Scientist: What surface does the binder cover on this target, an AcrR family transcriptional regulator from Actinomycetes?

The target sequence is: MNTRDRIVSAAAEVMHDRGLARATTKEIARAAGLSEAALYKHFRDKIDLFLAVLGERGPTQLGTVVARLAERAGADPLDQVLREVVRAATDFYQQSFPIAASIFSERTLFEAHRAALHERGAGPHKPGRALAAYLADEQRRGRLHPAADPAAASSMILGACLERAFLGHFAEHPTDPDEFATTLVRTLLTGLAPAQPPTQATPGRQPGQAEPRE

The starting design, a 73-residue minibinder, is: GNEDIDFEGWENRSIPELIDLLIDIARYADSDEVSEQALEVIGFAYAMGLVYESDPDFEKVLKAFIRALKDQL

Computed backbone of the complex, before any changes:
Amino acid sequence: MNTRDRIVSAAAEVMHDRGLARATTKEIARAAGLSEAALYKHFRDKIDLFLAVLGERGPTQLGTVVARLAERAGADPLDQVLREVVRAATDFYQQSFPIAASIFSERTLFEAHRAALHERGAGPHKPGRALAAYLADEQRRGRLHPAADPAAASSMILGACLERAFLGHFAEHPTDPDEFATTLVRTLLTGLAPAQPPTQATPGRQPGQAEPRE
Amino acid sequence: GNEDIDFEGWENRSIPELIDLLIDIARYADSDEVSEQALEVIGFAYAMGLVYESDPDFEKVLKAFIRALKDQL
Repeated sequence: MNTRDRIVSAAAEVMHDRGLARATTKEIARAAGLSEAALYKHFRDKIDLFLAVLGERGPTQLGTVVARLAERAGADPLDQVLREVVRAATDFYQQSFPIAASIFSERTLFEAHRAALHERGAGPHKPGRALAAYLADEQRRGRLHPAADPAAASSMILGACLERAFLGHFAEHPTDPDEFATTLVRTLLTGLAPAQPPTQATPGRQPGQAEPRE
Repeated sequence: GNEDIDFEGWENRSIPELIDLLIDIARYADSDEVSEQALEVIGFAYAMGLVYESDPDFEKVLKAFIRALKDQL
């Protein structure tokens, strides 16, 4: 690991322990085993270091999974897609929760966020909207009950992921992450089963079959 | 200083340009408290994965954050 990577890794650790804004370059240099002068040979200021930490130790696969959801509707098994979302969202929330908690501990920022979302009453929700849009597409294809609410289903999925990620900061998870995703998705889809189970994509009508449809 | 932060036309900026403005606030604000709050907003945007996208609800939230910070300058 080169000196720059040592500084970024130390910064990520100090920022995790102290919060983004409260971490100091003096503390980060000490954690990396360097002087502040040595730290500044690699980074112009604290801001450049913070951006490096966010870009190199942040983002999760959730963004990638979410970006591909639209093309998976009708193409991949619904339960498989949802299990992948659950795994990605849980990992994302576990990594991101300390940062979100830090911002909402600031009264001014919390009030500004709440005021901006007053009409909708919801927090940041891009993954939730993408998942809801995906579920709505699958519903139009007959893979979800027509009375199901895709937005509510999305909230149920992501809410469970957030709860699991939150509990992971206090205690060990009681179940394997793959088992959690499988069980959660199976439970949800049992409750959202289509009004009539989709038959295996059978071409046309079968000979001699009456077709009452209601 | 506060004079190094360019707010001209800022409400018409894209999300990436609003993030750049937040970076300027964090770097140049006279108040350490405002600089710290700007850093937290930047961290929040990165954690939510929204810094590279066009999203009207996030844009509204981000502008509300910037407006609150600007009012403290």

Colleague: It covers a mostly helical surface, where nonpolar patches lie among charged side chains. The structures and binding outcomes here are all computed predictions, not experimental measurements.

Scientist: Each design edits the best design so far. What happens with glutamate 36 to threonine and leucine 39 to glutamate, in binder helix 2?

Colleague: Computed binding goes down sharply, and the binder cannot be placed reliably. Glu36 lay against target Ala21, and Leu39 against target Ile47 and Phe50. A charge probably suits that greasy pair poorly, though neither edit is tested alone.

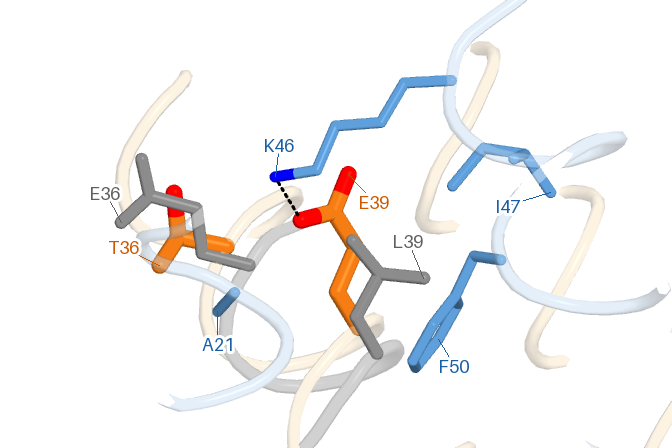
Leucine 39 to glutamate and glutamate 36 to threonine near target Ala21, Ile47 and Phe50, with old side chains gray, new ones orange and target residues blue. Only one of the repeated predictions is pictured each time, with dashes for its possible hydrogen bonds; the text goes by what most predictions agree on, which may be fewer bonds.

Scientist: And valine 41 to lysine with glutamate 53 to phenylalanine?

Colleague: Again computed binding goes far down, with no dependable structure. Val41 in helix 2 rested on target Leu109, while loop residue Glu53 only grazed target Lys126. Burying lysine beside a leucine may be costly.

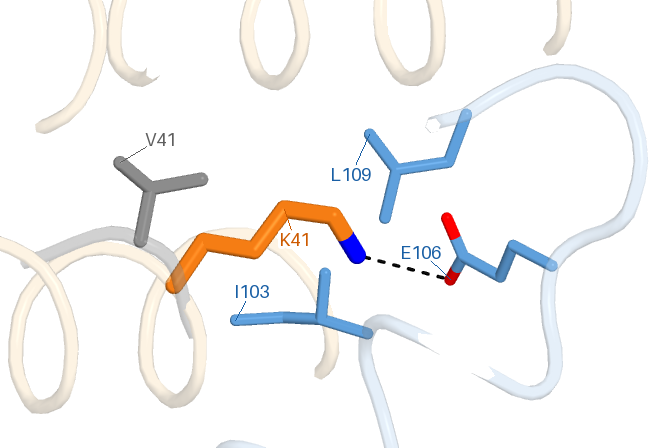
Valine 41 to lysine near target Ile103, Glu106 and Leu109.

Scientist: What about leucine 39 to glutamine, aspartate 57 to histidine and valine 61 to glutamate?

Colleague: Computed binding drops steeply, leaving the binder's position uncertain. Besides Leu39, this replaces two helix 3 contacts: Asp57's salt bridge to target Arg120, and Val61's packing against target His113 and Leu117. Any of these could matter.

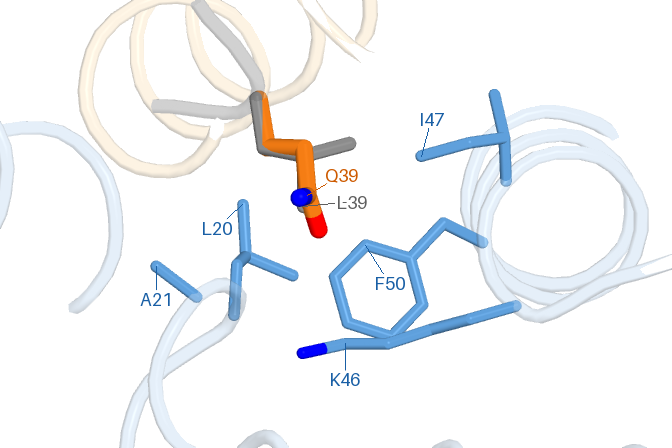
Leucine 39 to glutamine, overlaid on the earlier design's pose, near target Leu20, Ile47 and Phe50.

Scientist: Arginine 27 to glutamine, glutamate 40 to tyrosine and valine 61 to phenylalanine?

Colleague: They send computed binding far down, and no trustworthy pose emerges. Arg27 in helix 1 paired with target Asp45 and Asp48, salt bridges that neutral glutamine cannot make. The two new rings might also crowd the interface.

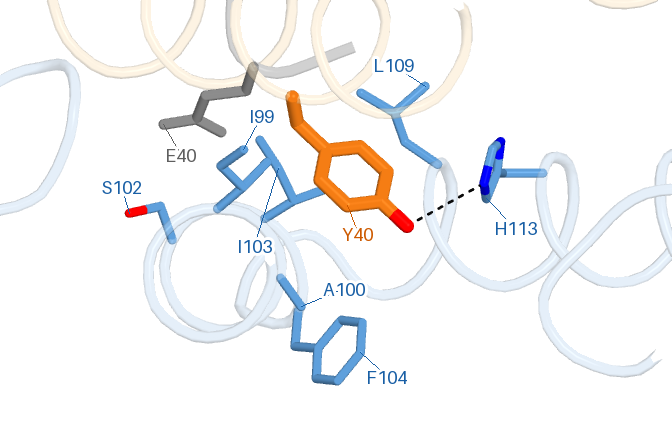
Glutamate 40 to tyrosine near target Ser102, Ile103 and Leu109.

Scientist: How do glutamate 36 to leucine, leucine 50 to isoleucine and aspartate 57 to asparagine fare?

Colleague: Computed binding goes down. Leu36 reaches target Leu20 as well as Ala21, and position 50 stays marginal. Asn57, however, gives up the salt bridge to target Arg120, a loss that plausibly outweighs the added packing.

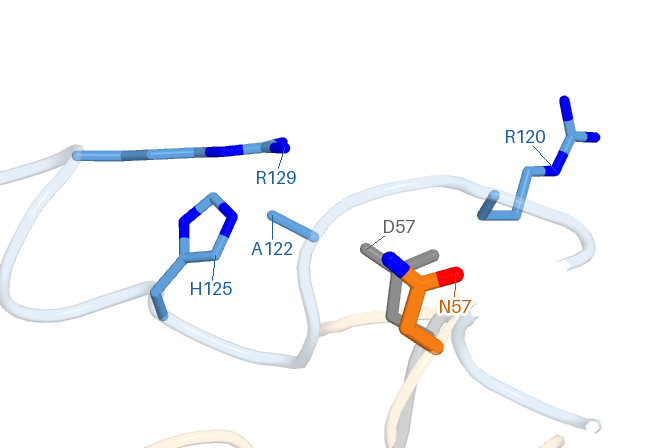
Aspartate 57 to asparagine near target Arg120 and Ala122.

Scientist: And glycine 43 to valine, phenylalanine 44 to isoleucine and phenylalanine 65 to glutamate?

Colleague: There is a large fall in computed binding, without a reliable complex. Both phenylalanines touched target Ile103, and Phe65 in helix 3 also covered target Leu109, Ala112 and His113. Glutamate seems ill suited to that largely nonpolar patch, and valine may not fit where glycine sat.

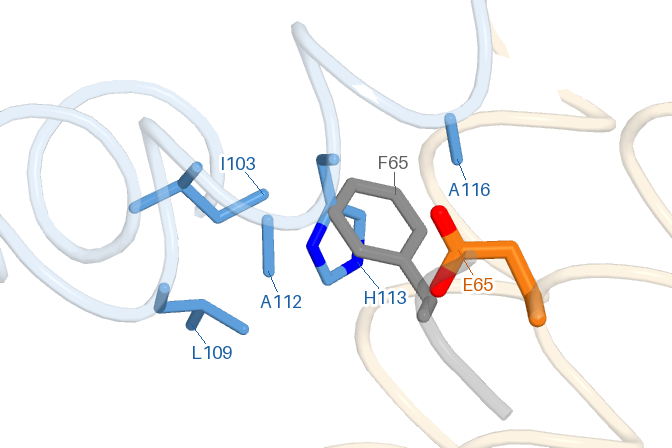
Phenylalanine 65 to glutamate near target Ile103, Leu109, Ala112 and His113.

Scientist: What about glutamate 40 to isoleucine, alanine 47 to isoleucine and proline 56 to glutamate?

Colleague: Computed binding goes up, making this the best design so far. Ile40 lies against target Ser102 and Ile103, removing a negative charge near target Glu106. Binder Ala47 hardly reached the target, whereas isoleucine meets its Leu54, Pro59, Phe92, Ser96 and Ile99. Glu56 adds a salt bridge to target Arg120. Less repulsion, fuller packing and charge pairing could each contribute.

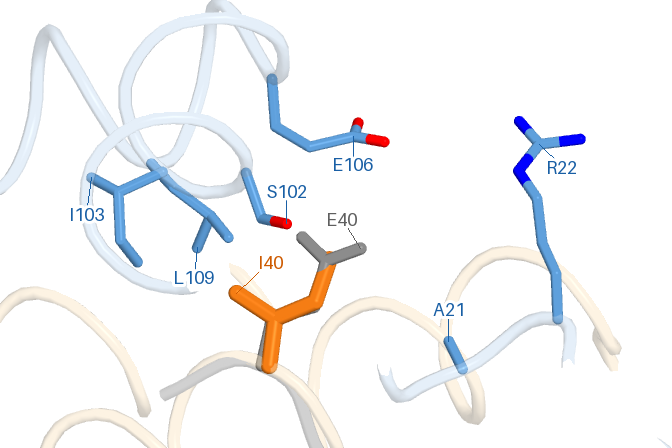
Glutamate 40 to isoleucine near target Ser102, Ile103 and Glu106.

Scientist: From there, isoleucine 23 to valine and lysine 60 to tyrosine?

Colleague: Up goes computed binding again, and both edits are kept. Position 23 in helix 1 still touches target Leu51. Lys60 held a positive charge beside target Arg120; tyrosine instead lies along target Ala116 and Arg120 and hydrogen bonds to target Glu119. That could explain the gain, though the two edits are not separated.

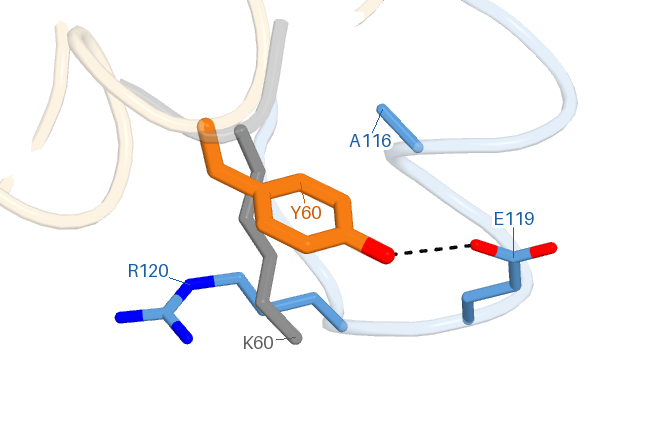
Lysine 60 to tyrosine near target Ala116, Glu119 and Arg120.

Scientist: Glutamate 36 to isoleucine with methionine 48 to phenylalanine?

Colleague: This pair raises computed binding and is carried forward. Ile36 settles onto target Ala21, which the glutamate by now only brushed. In the same helix, Phe48 keeps methionine's contact with target Phe92 and adds target Ser96 and Ile99. Both plausibly bury more nonpolar surface.

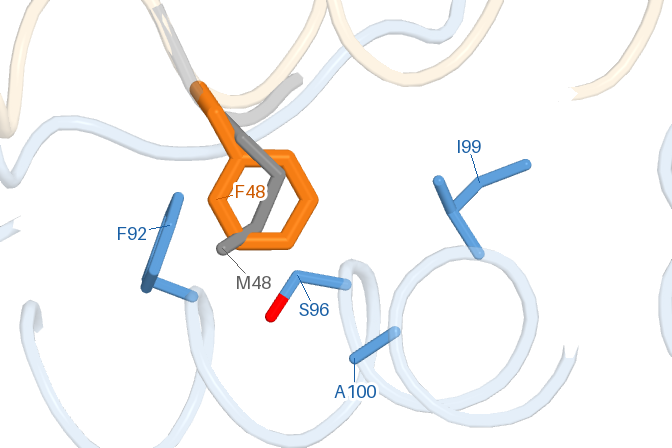
Methionine 48 to phenylalanine near target Phe92, Ser96 and Ile99.

Scientist: What comes of glutamate 8 to serine and valine 51 to leucine?

Colleague: Computed binding is about unchanged, so neither is kept. Loop position 8 has no lasting target contact either way. Leu51, ending helix 2, adds target Leu62 while retaining valine's packing and backbone hydrogen bonds to target His125 and Lys126, which either side chain allows.

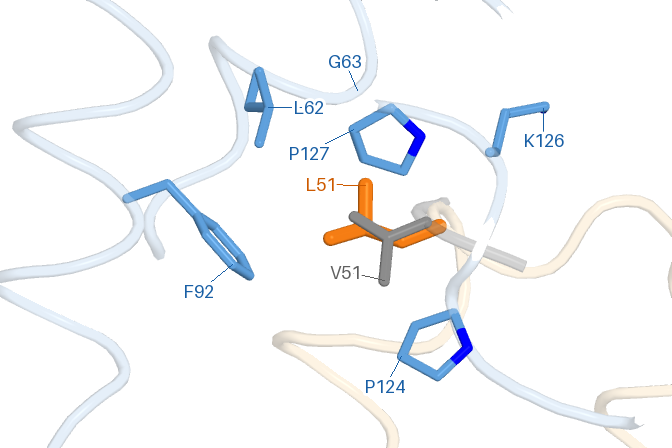
Valine 51 to leucine near target Leu62, Phe92, Pro124 and Pro127.

Scientist: How about phenylalanine 48 to methionine, glutamate 56 to proline and tyrosine 60 to lysine?

Colleague: Computed binding goes down a long way. All three restore starting residues. Met48 touches target Ser96 but lacks the ring's contacts with target Phe92 and Ile99. Pro56 has no steady partner, though the glutamate by now only skimmed target Arg120. Lys60 hydrogen bonds to the backbone of target Ala116 but loses target Glu119 and Arg120. This fits the idea that the two rings help, without showing how much each contributes.

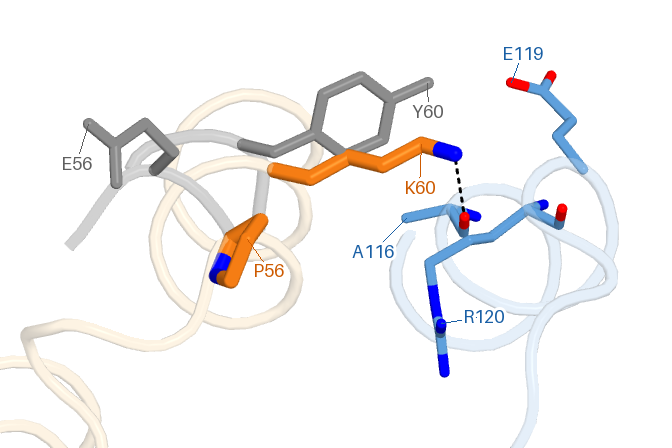
Tyrosine 60 to lysine and glutamate 56 to proline near target Ala116, Glu119 and Arg120.

Scientist: And isoleucine 19 to leucine alongside valine 51 to leucine?

Colleague: Computed binding holds roughly level, and the best design so far stands. Position 19 in helix 1 stays out of the interface. Leu51 touches target Phe92, Pro124 and Pro127 just as valine does, suggesting that either serves.

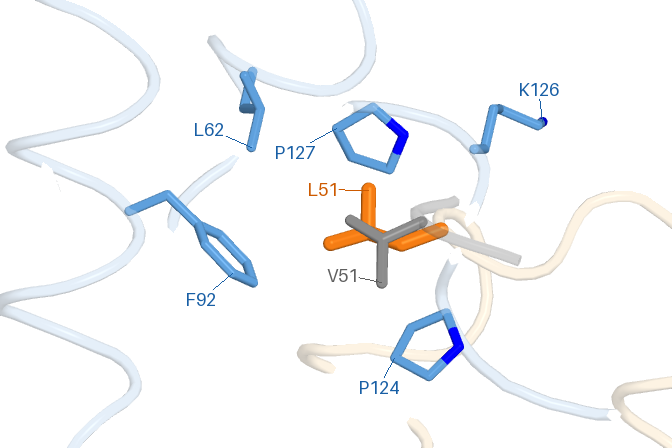
Valine 51 to leucine near target Phe92, Pro124, Lys126 and Pro127.

Scientist: What do glutamate 53 to alanine and alanine 64 to tryptophan do?

Colleague: They lower computed binding. In the best design so far, Glu53 forms a salt bridge with target Arg129, which alanine cannot keep. Trp64 in helix 3 spreads over target Ala112, Ala115 and Ala116, yet binder Gln37 and Gln72 both lose hydrogen bonds to target Thr108. The extra packing apparently fails to repay the lost polar contacts.

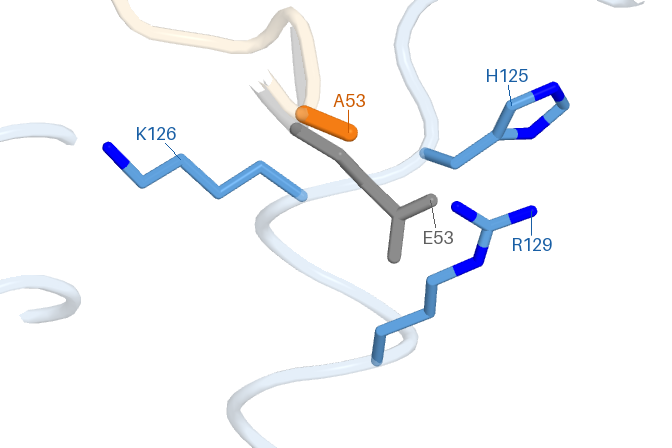
Glutamate 53 to alanine near target His125, Lys126 and Arg129.

Scientist: Tyrosine 46 to arginine, phenylalanine 65 to leucine and alanine 68 to threonine?

Colleague: Computed binding goes down here too. Tyr46 in helix 2 covers target Leu51, Leu54 and Gly55, of which arginine keeps only Leu54. Leu65 no longer reaches target Ile103. Thr68 gains contact with target Thr108, but that probably does not make up for the surface the two rings covered.

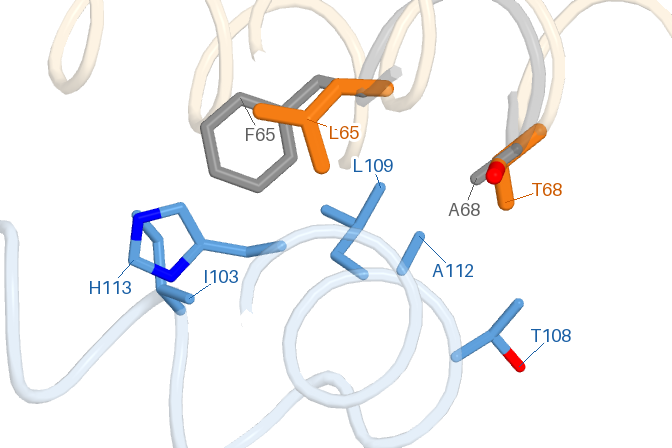
Phenylalanine 65 to leucine and alanine 68 to threonine near target Ile103, Thr108, Leu109 and Ala112.

Scientist: What happens with isoleucine 40 to glutamine and tyrosine 60 to aspartate?

Colleague: The result is lower computed binding. Ile40 now touches target Ser102, Ile103, Glu106 and Leu109, while glutamine retains just Ser102. Asp60 makes a salt bridge to target Arg120 but gives up tyrosine's packing and its hydrogen bond to target Glu119. One new charge pair seems too little to offset the losses at both positions.

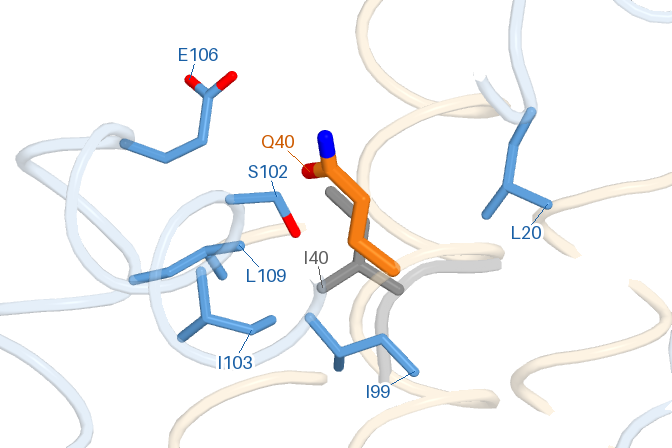
Isoleucine 40 to glutamine near target Ser102, Ile103, Glu106 and Leu109.

Scientist: And isoleucine 47 to phenylalanine, glutamate 53 to aspartate and tyrosine 60 to glutamate?

Colleague: Computed binding falls sharply. Binder Phe47 gains target Gln95 and Ile99 but leaves target Leu54, and its neighbours Tyr46 and Phe48 lose target Leu51 and Ile99 respectively, so the ring may be too bulky. Asp53 preserves the salt bridge to target Arg129. Glu60 merely grazes target Arg120, so the missing tyrosine could matter as well.

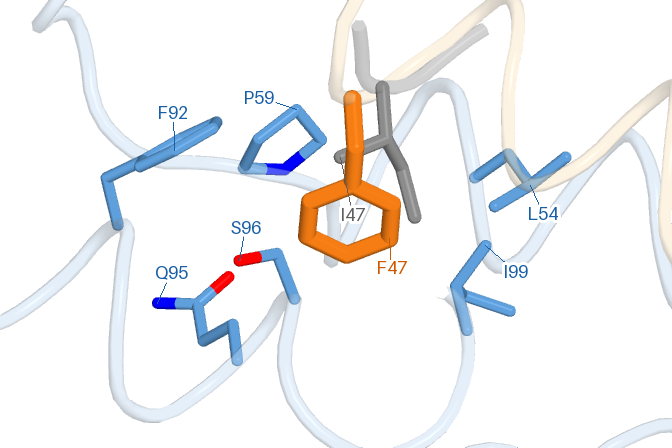
Isoleucine 47 to phenylalanine near target Leu54, Pro59, Phe92, Gln95 and Ile99.

Scientist: How do arginine 27 to leucine and glutamine 37 to valine fare?

Colleague: Down goes computed binding. Leu27 still rests on target Ile47, and Val37 on target Glu106 and Leu109. What disappears is polar: arginine's salt bridges to target Asp45 and Asp48, and glutamine's hydrogen bond to target Thr108. Together these appear worth more than relieving the repulsion between Arg27 and target Arg44.

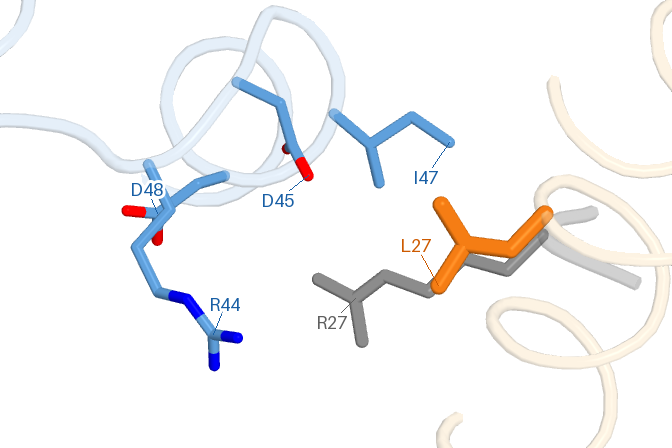
Arginine 27 to leucine near target Arg44, Asp45, Ile47 and Asp48.

Scientist: What about isoleucine 36 to valine, alanine 64 to leucine and phenylalanine 65 to tyrosine?

Colleague: Computed binding stays about the same, and none is kept. Val36 still meets target Ala21, and Leu64 reaches target Ala115 and Ala116. Tyr65 retains phenylalanine's contacts and adds a hydrogen bond to target His113, but binder Tyr52 loses its own bond to that histidine. Gains and losses may simply cancel.

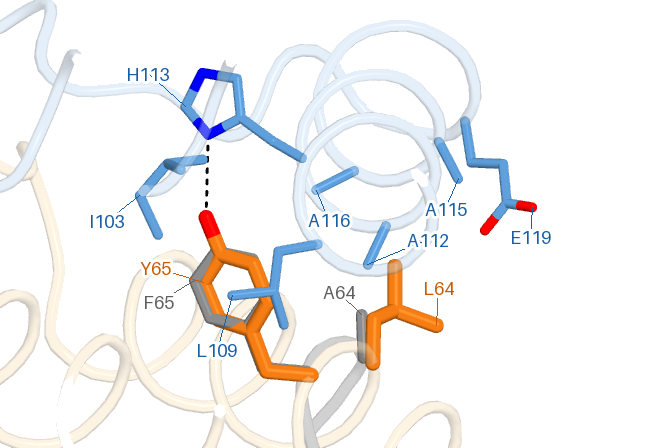
Phenylalanine 65 to tyrosine and alanine 64 to leucine near target Ile103, Leu109, His113, Ala115 and Ala116.

Scientist: Which design is best overall?

Colleague: The one that adds Ile36 and Phe48 to the previously kept Val23, Ile40, Ile47, Glu56 and Tyr60. Its computed binding is far above the starting design's, and its interface is predicted with confidence.

Its sequence is: GNEDIDFEGWENRSIPELIDLLVDIARYADSDEVSIQALIVIGFAYIFGLVYESDEDFEYVLKAFIRALKDQL

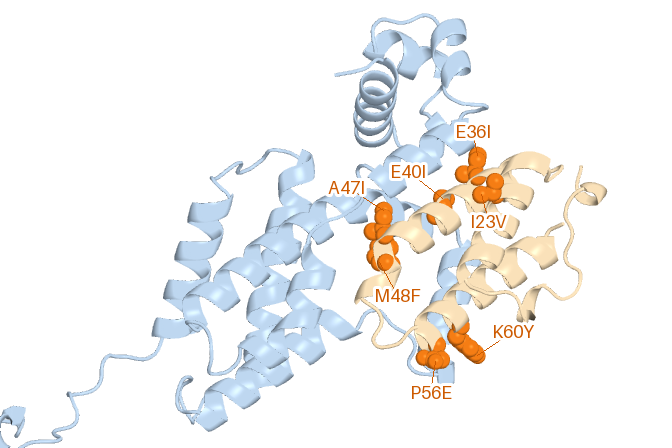
The whole final complex, with the target pale blue, the binder pale orange and the side chains that differ from the start as orange spheres.

Scientist: So what does this target want from a binder?

Colleague: The predictions favor a largely nonpolar face on binder helix 2. Leu39 meets target Leu20, Ile47 and Phe50; Ile40, Val41 and Phe44 cover the patch around target Ile103 and Leu109; and Tyr46, Ile47, Phe48 and a valine or leucine at 51 fill the surface around target Leu54 and Phe92. On helix 3 they favor rings: tyrosine at 60, and phenylalanine or tyrosine at 65.

Around that core they favor matched polar partners: binder Arg27 with target Asp45 and Asp48, Gln37 with target Thr108, Glu53 with target Arg129, and Asp57 with target Arg120. They disfavor designs that put charges into the nonpolar core, shrink those rings or trade salt bridges for packing, and they give reason for caution with a ring at binder position 47. Because the edits come in groups, each single-position preference remains an inference.